# Nanobody design against the Lon proteolytic domain of Aspergillus niger

The target was the proteolytic domain of peroxisomal Lon protease homolog 2 from Aspergillus niger, and the binder was a 119-residue nanobody (VHH). Every structure and effect described here was computed, and none rests on a binding measurement.

Target sequence: HGRPGVVTGLVAYSTGGQGSILFIEVADMPGNGRVQLTGKLGDVLKESVEVALTWVKAHAFELGLTADPTEDIMKNRSLHVHCPSGAIPKDGPSAGLAHTMGLISLFTGKAVPPSVAMTGEVSLRGKVMPVGGIKEKLIGALRAGVKTVLLPHHNRKDVKDVPQEVSEGLEIVYVTHIWEAIRQVWPD

Starting nanobody: QVKLEESGGGLVQAGRSLRLSCAASEHLSGLLTMGWFRQAPGKERESVAVIMIDLNVTSYADSVKGRFTISRDNAKKTLYLQMNSLKPEDTAVYYCAALYDLEDEEWSWGQGTQVTVSS

A model of the two together, with the target as the first chain:
Amino acid sequence: HGRPGVVTGLVAYSTGGQGSILFIEVADMPGNGRVQLTGKLGDVLKESVEVALTWVKAHAFELGLTADPTEDIMKNRSLHVHCPSGAIPKDGPSAGLAHTMGLISLFTGKAVPPSVAMTGEVSLRGKVMPVGGIKEKLIGALRAGVKTVLLPHHNRKDVKDVPQEVSEGLEIVYVTHIWEAIRQVWPD
Amino acid sequence: QVKLEESGGGLVQAGRSLRLSCAASEHLSGLLTMGWFRQAPGKERESVAVIMIDLNVTSYADSVKGRFTISRDNAKKTLYLQMNSLKPEDTAVYYCAALYDLEDEEWSWGQGTQVTVSS
Repeated sequence: HGRPGVVTGLVAYSTGGQGSILFIEVADMPGNGRVQLTGKLGDVLKESVEVALTWVKAHAFELGLTADPTEDIMKNRSLHVHCPSGAIPKDGPSAGLAHTMGLISLFTGKAVPPSVAMTGEVSLRGKVMPVGGIKEKLIGALRAGVKTVLLPHHNRKDVKDVPQEVSEGLEIVYVTHIWEAIRQVWPD
Repeated sequence: QVKLEESGGGLVQAGRSLRLSCAASEHLSGLLTMGWFRQAPGKERESVAVIMIDLNVTSYADSVKGRFTISRDNAKKTLYLQMNSLKPEDTAVYYCAALYDLEDEEWSWGQGTQVTVSS
């Protein structure tokens, strides 16, 4: 539900033209900066989580998490990232944006609304990169009762293949950067 | 580019308080992050307090925690720094800064306001 560190991602599966929501859970614990990943997709998720964490650490000052730009926000904590899906996605989890928003949610204590889902990969500069499986992801989001979906800006062309009933049943918000996602999820 | 103007500095006795103001040319909701910085003679500029606007998340330098409070008034387009229990070590030029473009990570800076704390 709406708890800090829980984000609704989207997944498209290899077969059947199917997709679903995917809850990504990030929790912290006392520790020395380690990141543990669990779920069948652990190896696939590892690089995505590392990029997300790098971006959050590098921008901790700008995010208001520290007044010391040289501080390592992981110095006294470790993280556990859990992604419980057992099925193999066709283009990987494409969960970089979700991981980044989950980390921000955890560190700030601000929950992402459960009615918001998102997909996209993120670069080390925080750009939201296009992903595959948009049709399957949007159908899965609508069926799961999602109201708003954040998509990479450059996936706008892929929404054309989505049944009009699905695209009109969702508020689709295109983003190019993590800051745009923050503003959409947590408007001032 | 947002324009920032600080005010409220001056000479004050140790133990007393000052409130700095920073007037912005744009609504604060259009900015990403704002902060107060200071630079004492012969020292590098240092961060004092930061607020991430959308999340209303704040952090403070260790040297000012418990004494300084960052706040804002969106209707007045103004950021504040309430400085209590001032010490001679707080003597510096204080700057307001705002981040408005993350892709280039560009900050806009005010001209600064002098705070001098006498013993």

The site included the target's helical residues F61 to L63, the following loop from G64 to A67, and a stretch running from helical W179 and R183 out to D188. All three nanobody CDRs and several framework residues met this surface.

Each candidate was compared with the baseline, the best design up to that point. Numbering is sequential along each chain, without an antibody numbering scheme.

## 1. L102->V

In the nanobody's CDR3, L102 rested against target W55 and W179. Shortening it to valine was predicted to boost binding, and this candidate became the baseline. V102 kept W179 but left W55, while binder S29 and I53 lost touch with target D188. These losses do not explain the gain, though a compact side chain may fit more easily beside W179.

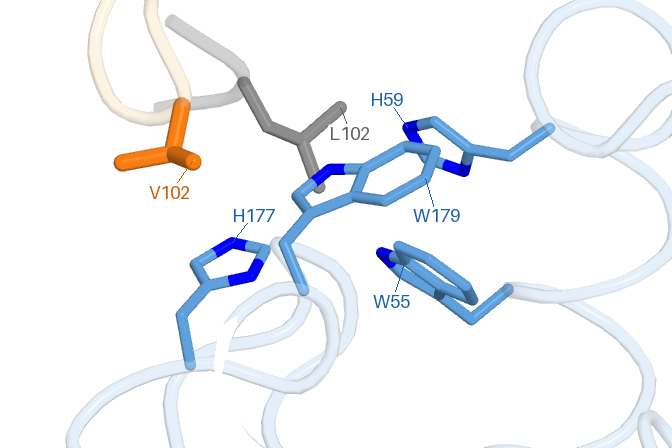
L102->V with target W55, H59, H177 and W179, showing the old side chain in gray, the new one in orange and target residues in blue. Each close-up shows one of several predicted models, with close polar atoms joined by dashes; the discussion ignores those that don't recur across predictions.

## 2. E105->P

E105, also in CDR3, hydrogen-bonded to target H59 and W179. With proline there, predicted affinity decreased, and the substitution was dropped. P105 made no lasting target contact, and binder V50 and M52 lost F61 and I182, respectively. Proline cannot replace the carboxylate's hydrogen bonds and may also have constrained the loop.

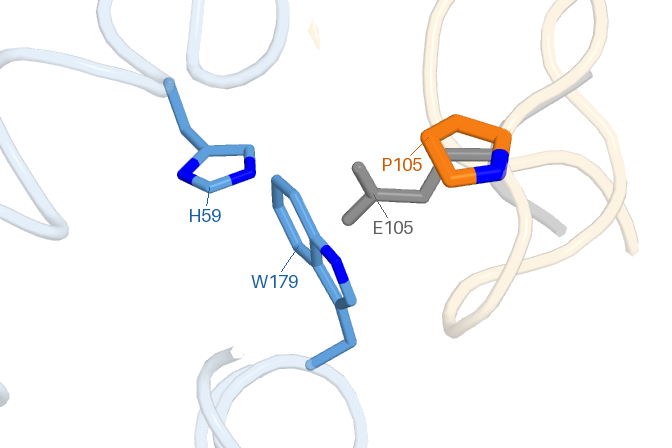
E105->P with target H59 and W179.

## 3. D54->S

CDR2 residue D54 lay against target R183 and formed a salt bridge with it. Serine was predicted to strengthen binding and was carried forward. S54 hydrogen-bonded to the backbone of target W186. In CDR1, S29 gained a hydrogen bond to D188 and the G30 backbone gained one to R183, although M52 lost target I182. A small neutral residue probably let R183 engage CDR1, and may have eased repulsion with D188.

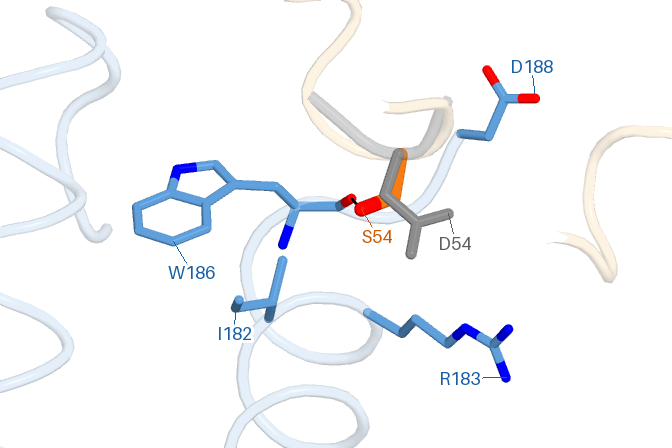
D54->S with target I182, R183, W186 and D188.

## 4. L55->E

The binder's L55, in CDR2, nestled against target K110, I182 and W186, with its backbone hydrogen-bonded to K110. Glutamate was predicted to diminish binding sharply, so leucine stayed. The complex could not be modelled reliably, leaving the new contacts unknown. Despite the nearby lysine, a charge was probably ill suited to this largely nonpolar patch.

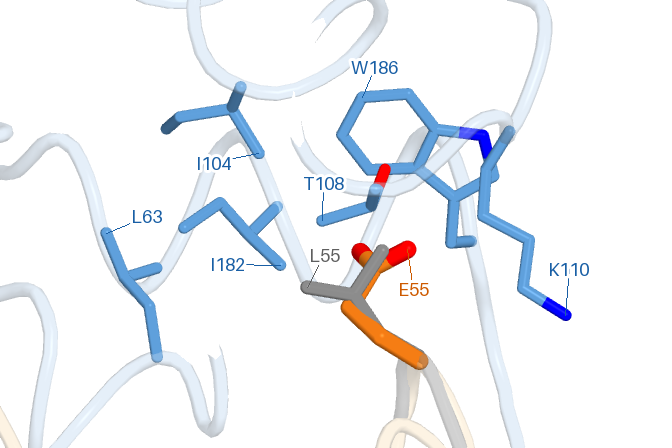
L55->E laid onto the baseline's pose, with target L63, I104, T108, K110, I182 and W186.

## 5. L55->R

Arginine was next to replace the leucine that met target K110, I182 and W186. Predicted affinity decreased steeply, and the baseline stood. Again, no trustworthy binding arrangement emerged. Since both charges fared badly, the likely common cause was the loss of leucine's hydrophobic fit.

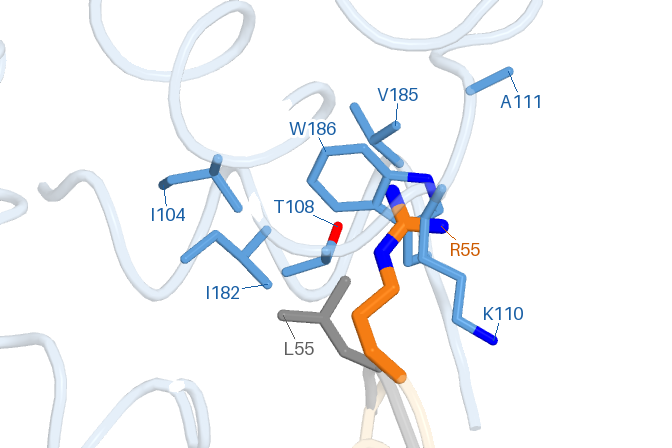
L55->R laid onto the baseline's pose, with target I104, T108, K110, A111, I182, V185 and W186.

## 6. S59->G

S59, in CDR2, hydrogen-bonded to the backbone of target G64, L65 and T66 and sat against T66 and A67. Removing its side chain was predicted to weaken binding, and serine was retained. G59 made only a backbone-to-backbone hydrogen bond with G64. The hydroxyl therefore appeared important for gripping this target loop.

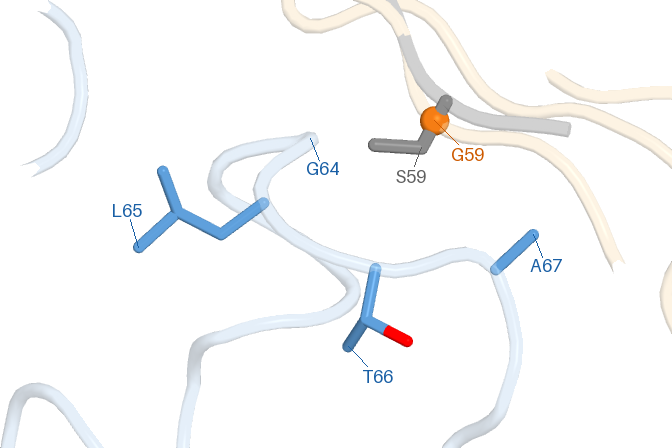
S59->G with target G64, L65, T66 and A67.

## 7. L99->Y

L99, in CDR3, touched target E62. Tyrosine left predicted affinity about the same and was not adopted. Y99 kept E62 and reached W179, while binder L55 gained T108 and V102 gained H177. However, the G30–R183 and L55–K110 hydrogen bonds disappeared, as did L55's contact with I182. The gains and losses may have cancelled.

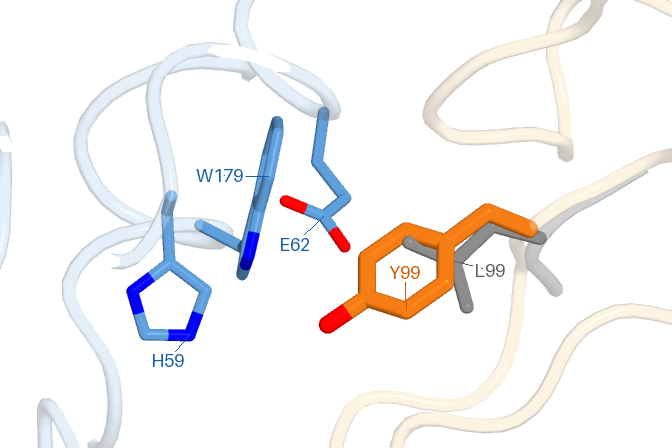
L99->Y with target H59, E62 and W179.

## 8. V50->F

CDR2 residue V50 fitted against target F61, G64 and A67. A large decrease in predicted affinity followed the change to phenylalanine, which was discarded. F50 touched only F61. Binder T33 lost its packing against E62, and the S59–G64 and S29–D188 hydrogen bonds were lost. The ring was probably too bulky and displaced the neighbouring contacts.

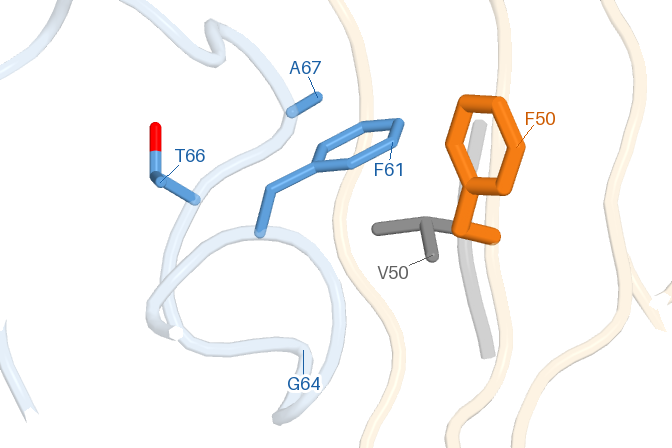
V50->F with target F61, G64, T66 and A67.

## 9. T33->H

In CDR1, T33 leaned on target E62 and hydrogen-bonded to its backbone. Histidine was predicted to weaken binding greatly and was not kept. H33 contacted both F61 and E62 and hydrogen-bonded to their backbones, while binder S29 lost its bond to D188. The contacts do not account for so large a decline, though the bigger ring may have strained the fit.

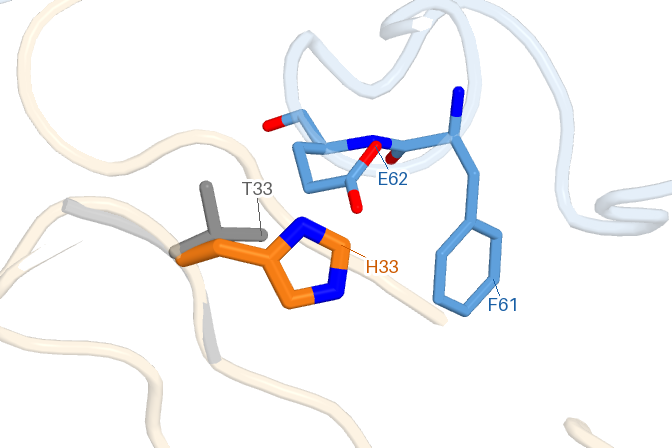
T33->H with target F61 and E62.

## 10. M52->R

M52, in CDR2, lay against target L63 and W179. With arginine in its place, predicted affinity decreased drastically, so methionine remained. The modelled complex was too uncertain to yield new contacts. Burying a charged group against leucine and tryptophan was probably costly.

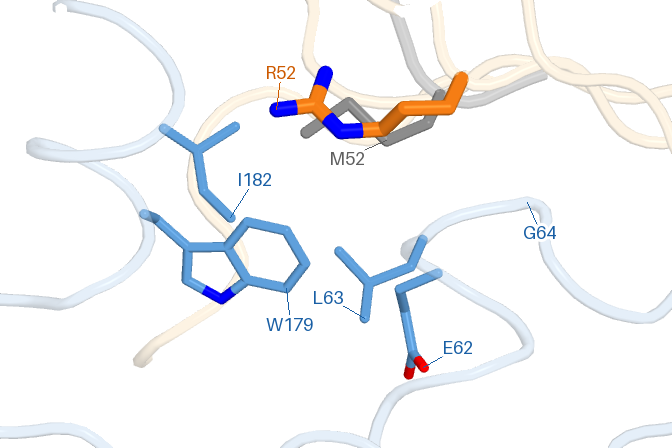
M52->R with target E62, L63, G64, W179 and I182.

## 11. S54->Y

The baseline's S54 hydrogen-bonded to the backbone of target W186. Tyrosine was predicted to diminish binding, and the baseline was unchanged. Y54 hydrogen-bonded to R183 and spread across R183, P187 and D188, but the W186 bond and binder G30's bond to R183 were gone. Like aspartate before it, tyrosine engaged R183 directly, possibly at the expense of CDR1.

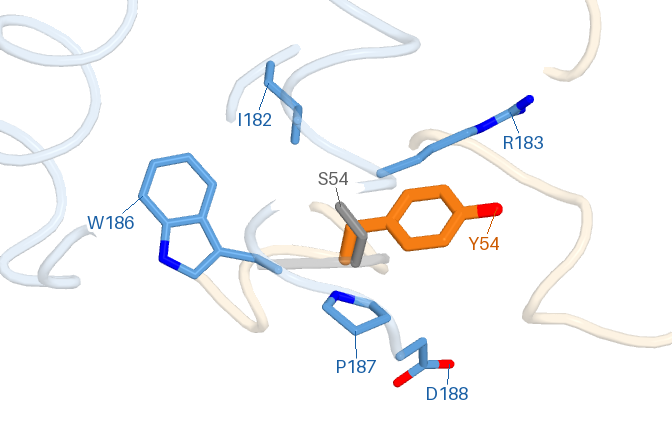
S54->Y with target I182, R183, W186, P187 and D188.

## 12. V50->K

Lysine replaced the valine seated against target F61, G64 and A67. This was predicted to weaken binding severely, and valine stayed. K50 touched F61 and hydrogen-bonded to the T66 backbone, but the binder's S47, S59 and S29 lost hydrogen bonds to target A67, G64 and D188, respectively. Together with phenylalanine, this suggested too little room for a large side chain, whether charged or nonpolar.

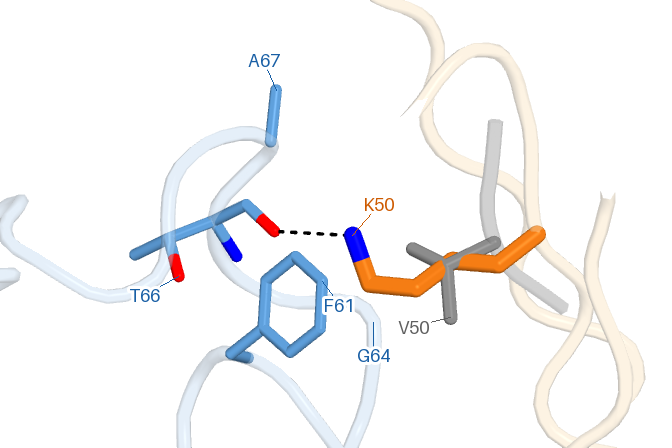
V50->K with target F61, G64, T66 and A67.

## 13. L32->I

CDR1 residue L32 contacted target W179 and R183. Predicted affinity increased with isoleucine, which joined V102 and S54 in the baseline. I32 kept W179 but no longer touched R183, and binder V102 gained H177. Moving the branch nearer the backbone may have improved the fit around W179, although the contact changes were too modest to establish a cause.

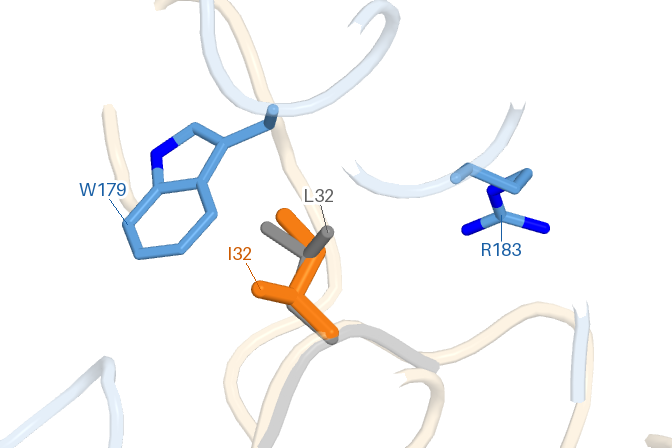
L32->I with target W179 and R183.

## 14. I53->S

I53, in CDR2, rested on target D188. Serine was predicted to diminish binding and was set aside. S53 only grazed D188, and the S29–D188, G30–R183 and L55–K110 hydrogen bonds were lost. Isoleucine's shape may have helped hold CDR1 and CDR2 in position.

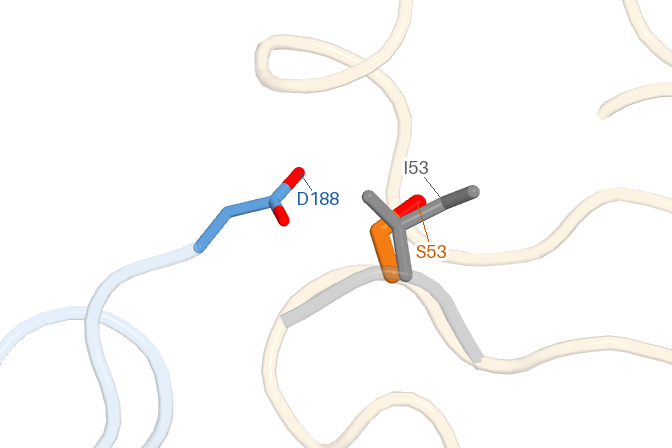
I53->S with target D188.

## 15. S59->L

Leucine replaced the serine that hydrogen-bonded to the target backbone from G64 to T66. Predicted affinity decreased markedly, and the substitution went no further. L59 lay along G64 to A67 without those bonds. Binder S54 gained packing against W186, but S29 lost D188 and G30 lost R183. As with glycine, the missing hydroxyl probably mattered, and added bulk may explain the larger penalty.

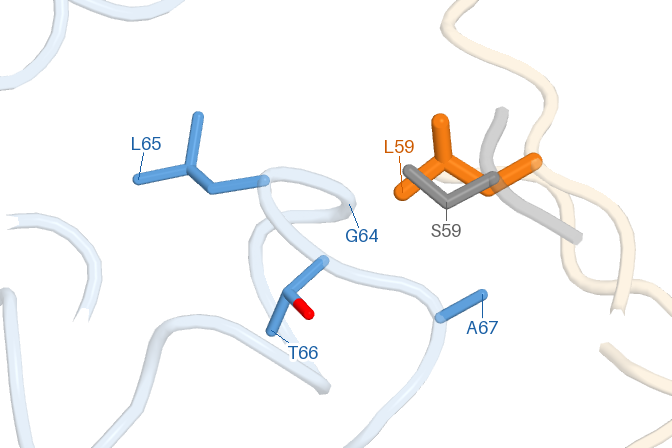
S59->L with target G64, L65, T66 and A67.

## 16. I53->Y

Tyrosine took the place of the isoleucine beside target D188. It was predicted to weaken binding, so I53 was retained. Y53 hardly reached D188. Binder D101 gained a salt bridge with R183, but S29 lost D188 and G30 lost R183. Smaller and larger replacements had both disturbed CDR1, suggesting that isoleucine's shape or nonpolar character mattered more than size alone.

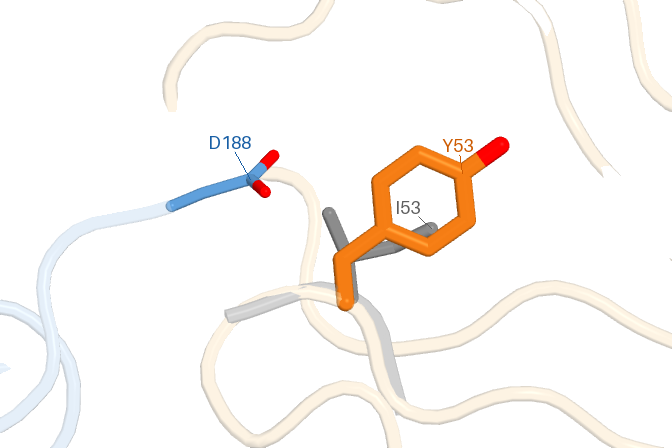
I53->Y with target D188.

## The resulting design and what the target favors

The best design was candidate 13, carrying L32->I/D54->S/L102->V. Its predicted affinity was far higher than the starting nanobody's, and its interface was modelled with confidence.

Final nanobody: QVKLEESGGGLVQAGRSLRLSCAASEHLSGLITMGWFRQAPGKERESVAVIMISLNVTSYADSVKGRFTISRDNAKKTLYLQMNSLKPEDTAVYYCAALYDVEDEEWSWGQGTQVTVSS

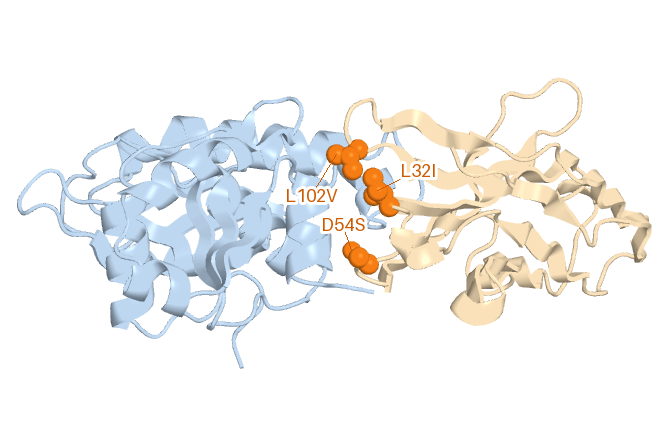
The whole final complex, with the target in pale blue, the binder in pale orange and side chains that differ from the start as orange spheres.

The predictions favored nonpolar side chains of moderate size on the target's hydrophobic surfaces. Binder I32, M52 and V102 gathered around target W179, L55 covered I182 and W186, and V50 fitted against F61 and A67. Binder F37 and W107 also met F61, but were never varied.

Where the target offered backbone groups, the predictions favored small hydroxyl-bearing residues: T33 at E62, S54 at W186 and S59 along G64 to T66. Binder E105 supplied hydrogen bonds to H59 and W179, while I53 appeared to support CDR1's contacts with R183 and D188. Position 99 accepted either leucine or tyrosine.

The predictions argued most strongly against charge at binder positions 52 and 55 and extra bulk at 33, 50 and 59. They also disfavored proline at 105, glycine at 59, and serine or tyrosine at 53. At position 54, they preferred serine to both a salt-bridging aspartate and a broadly contacting tyrosine, so an added contact was best judged by what it displaced.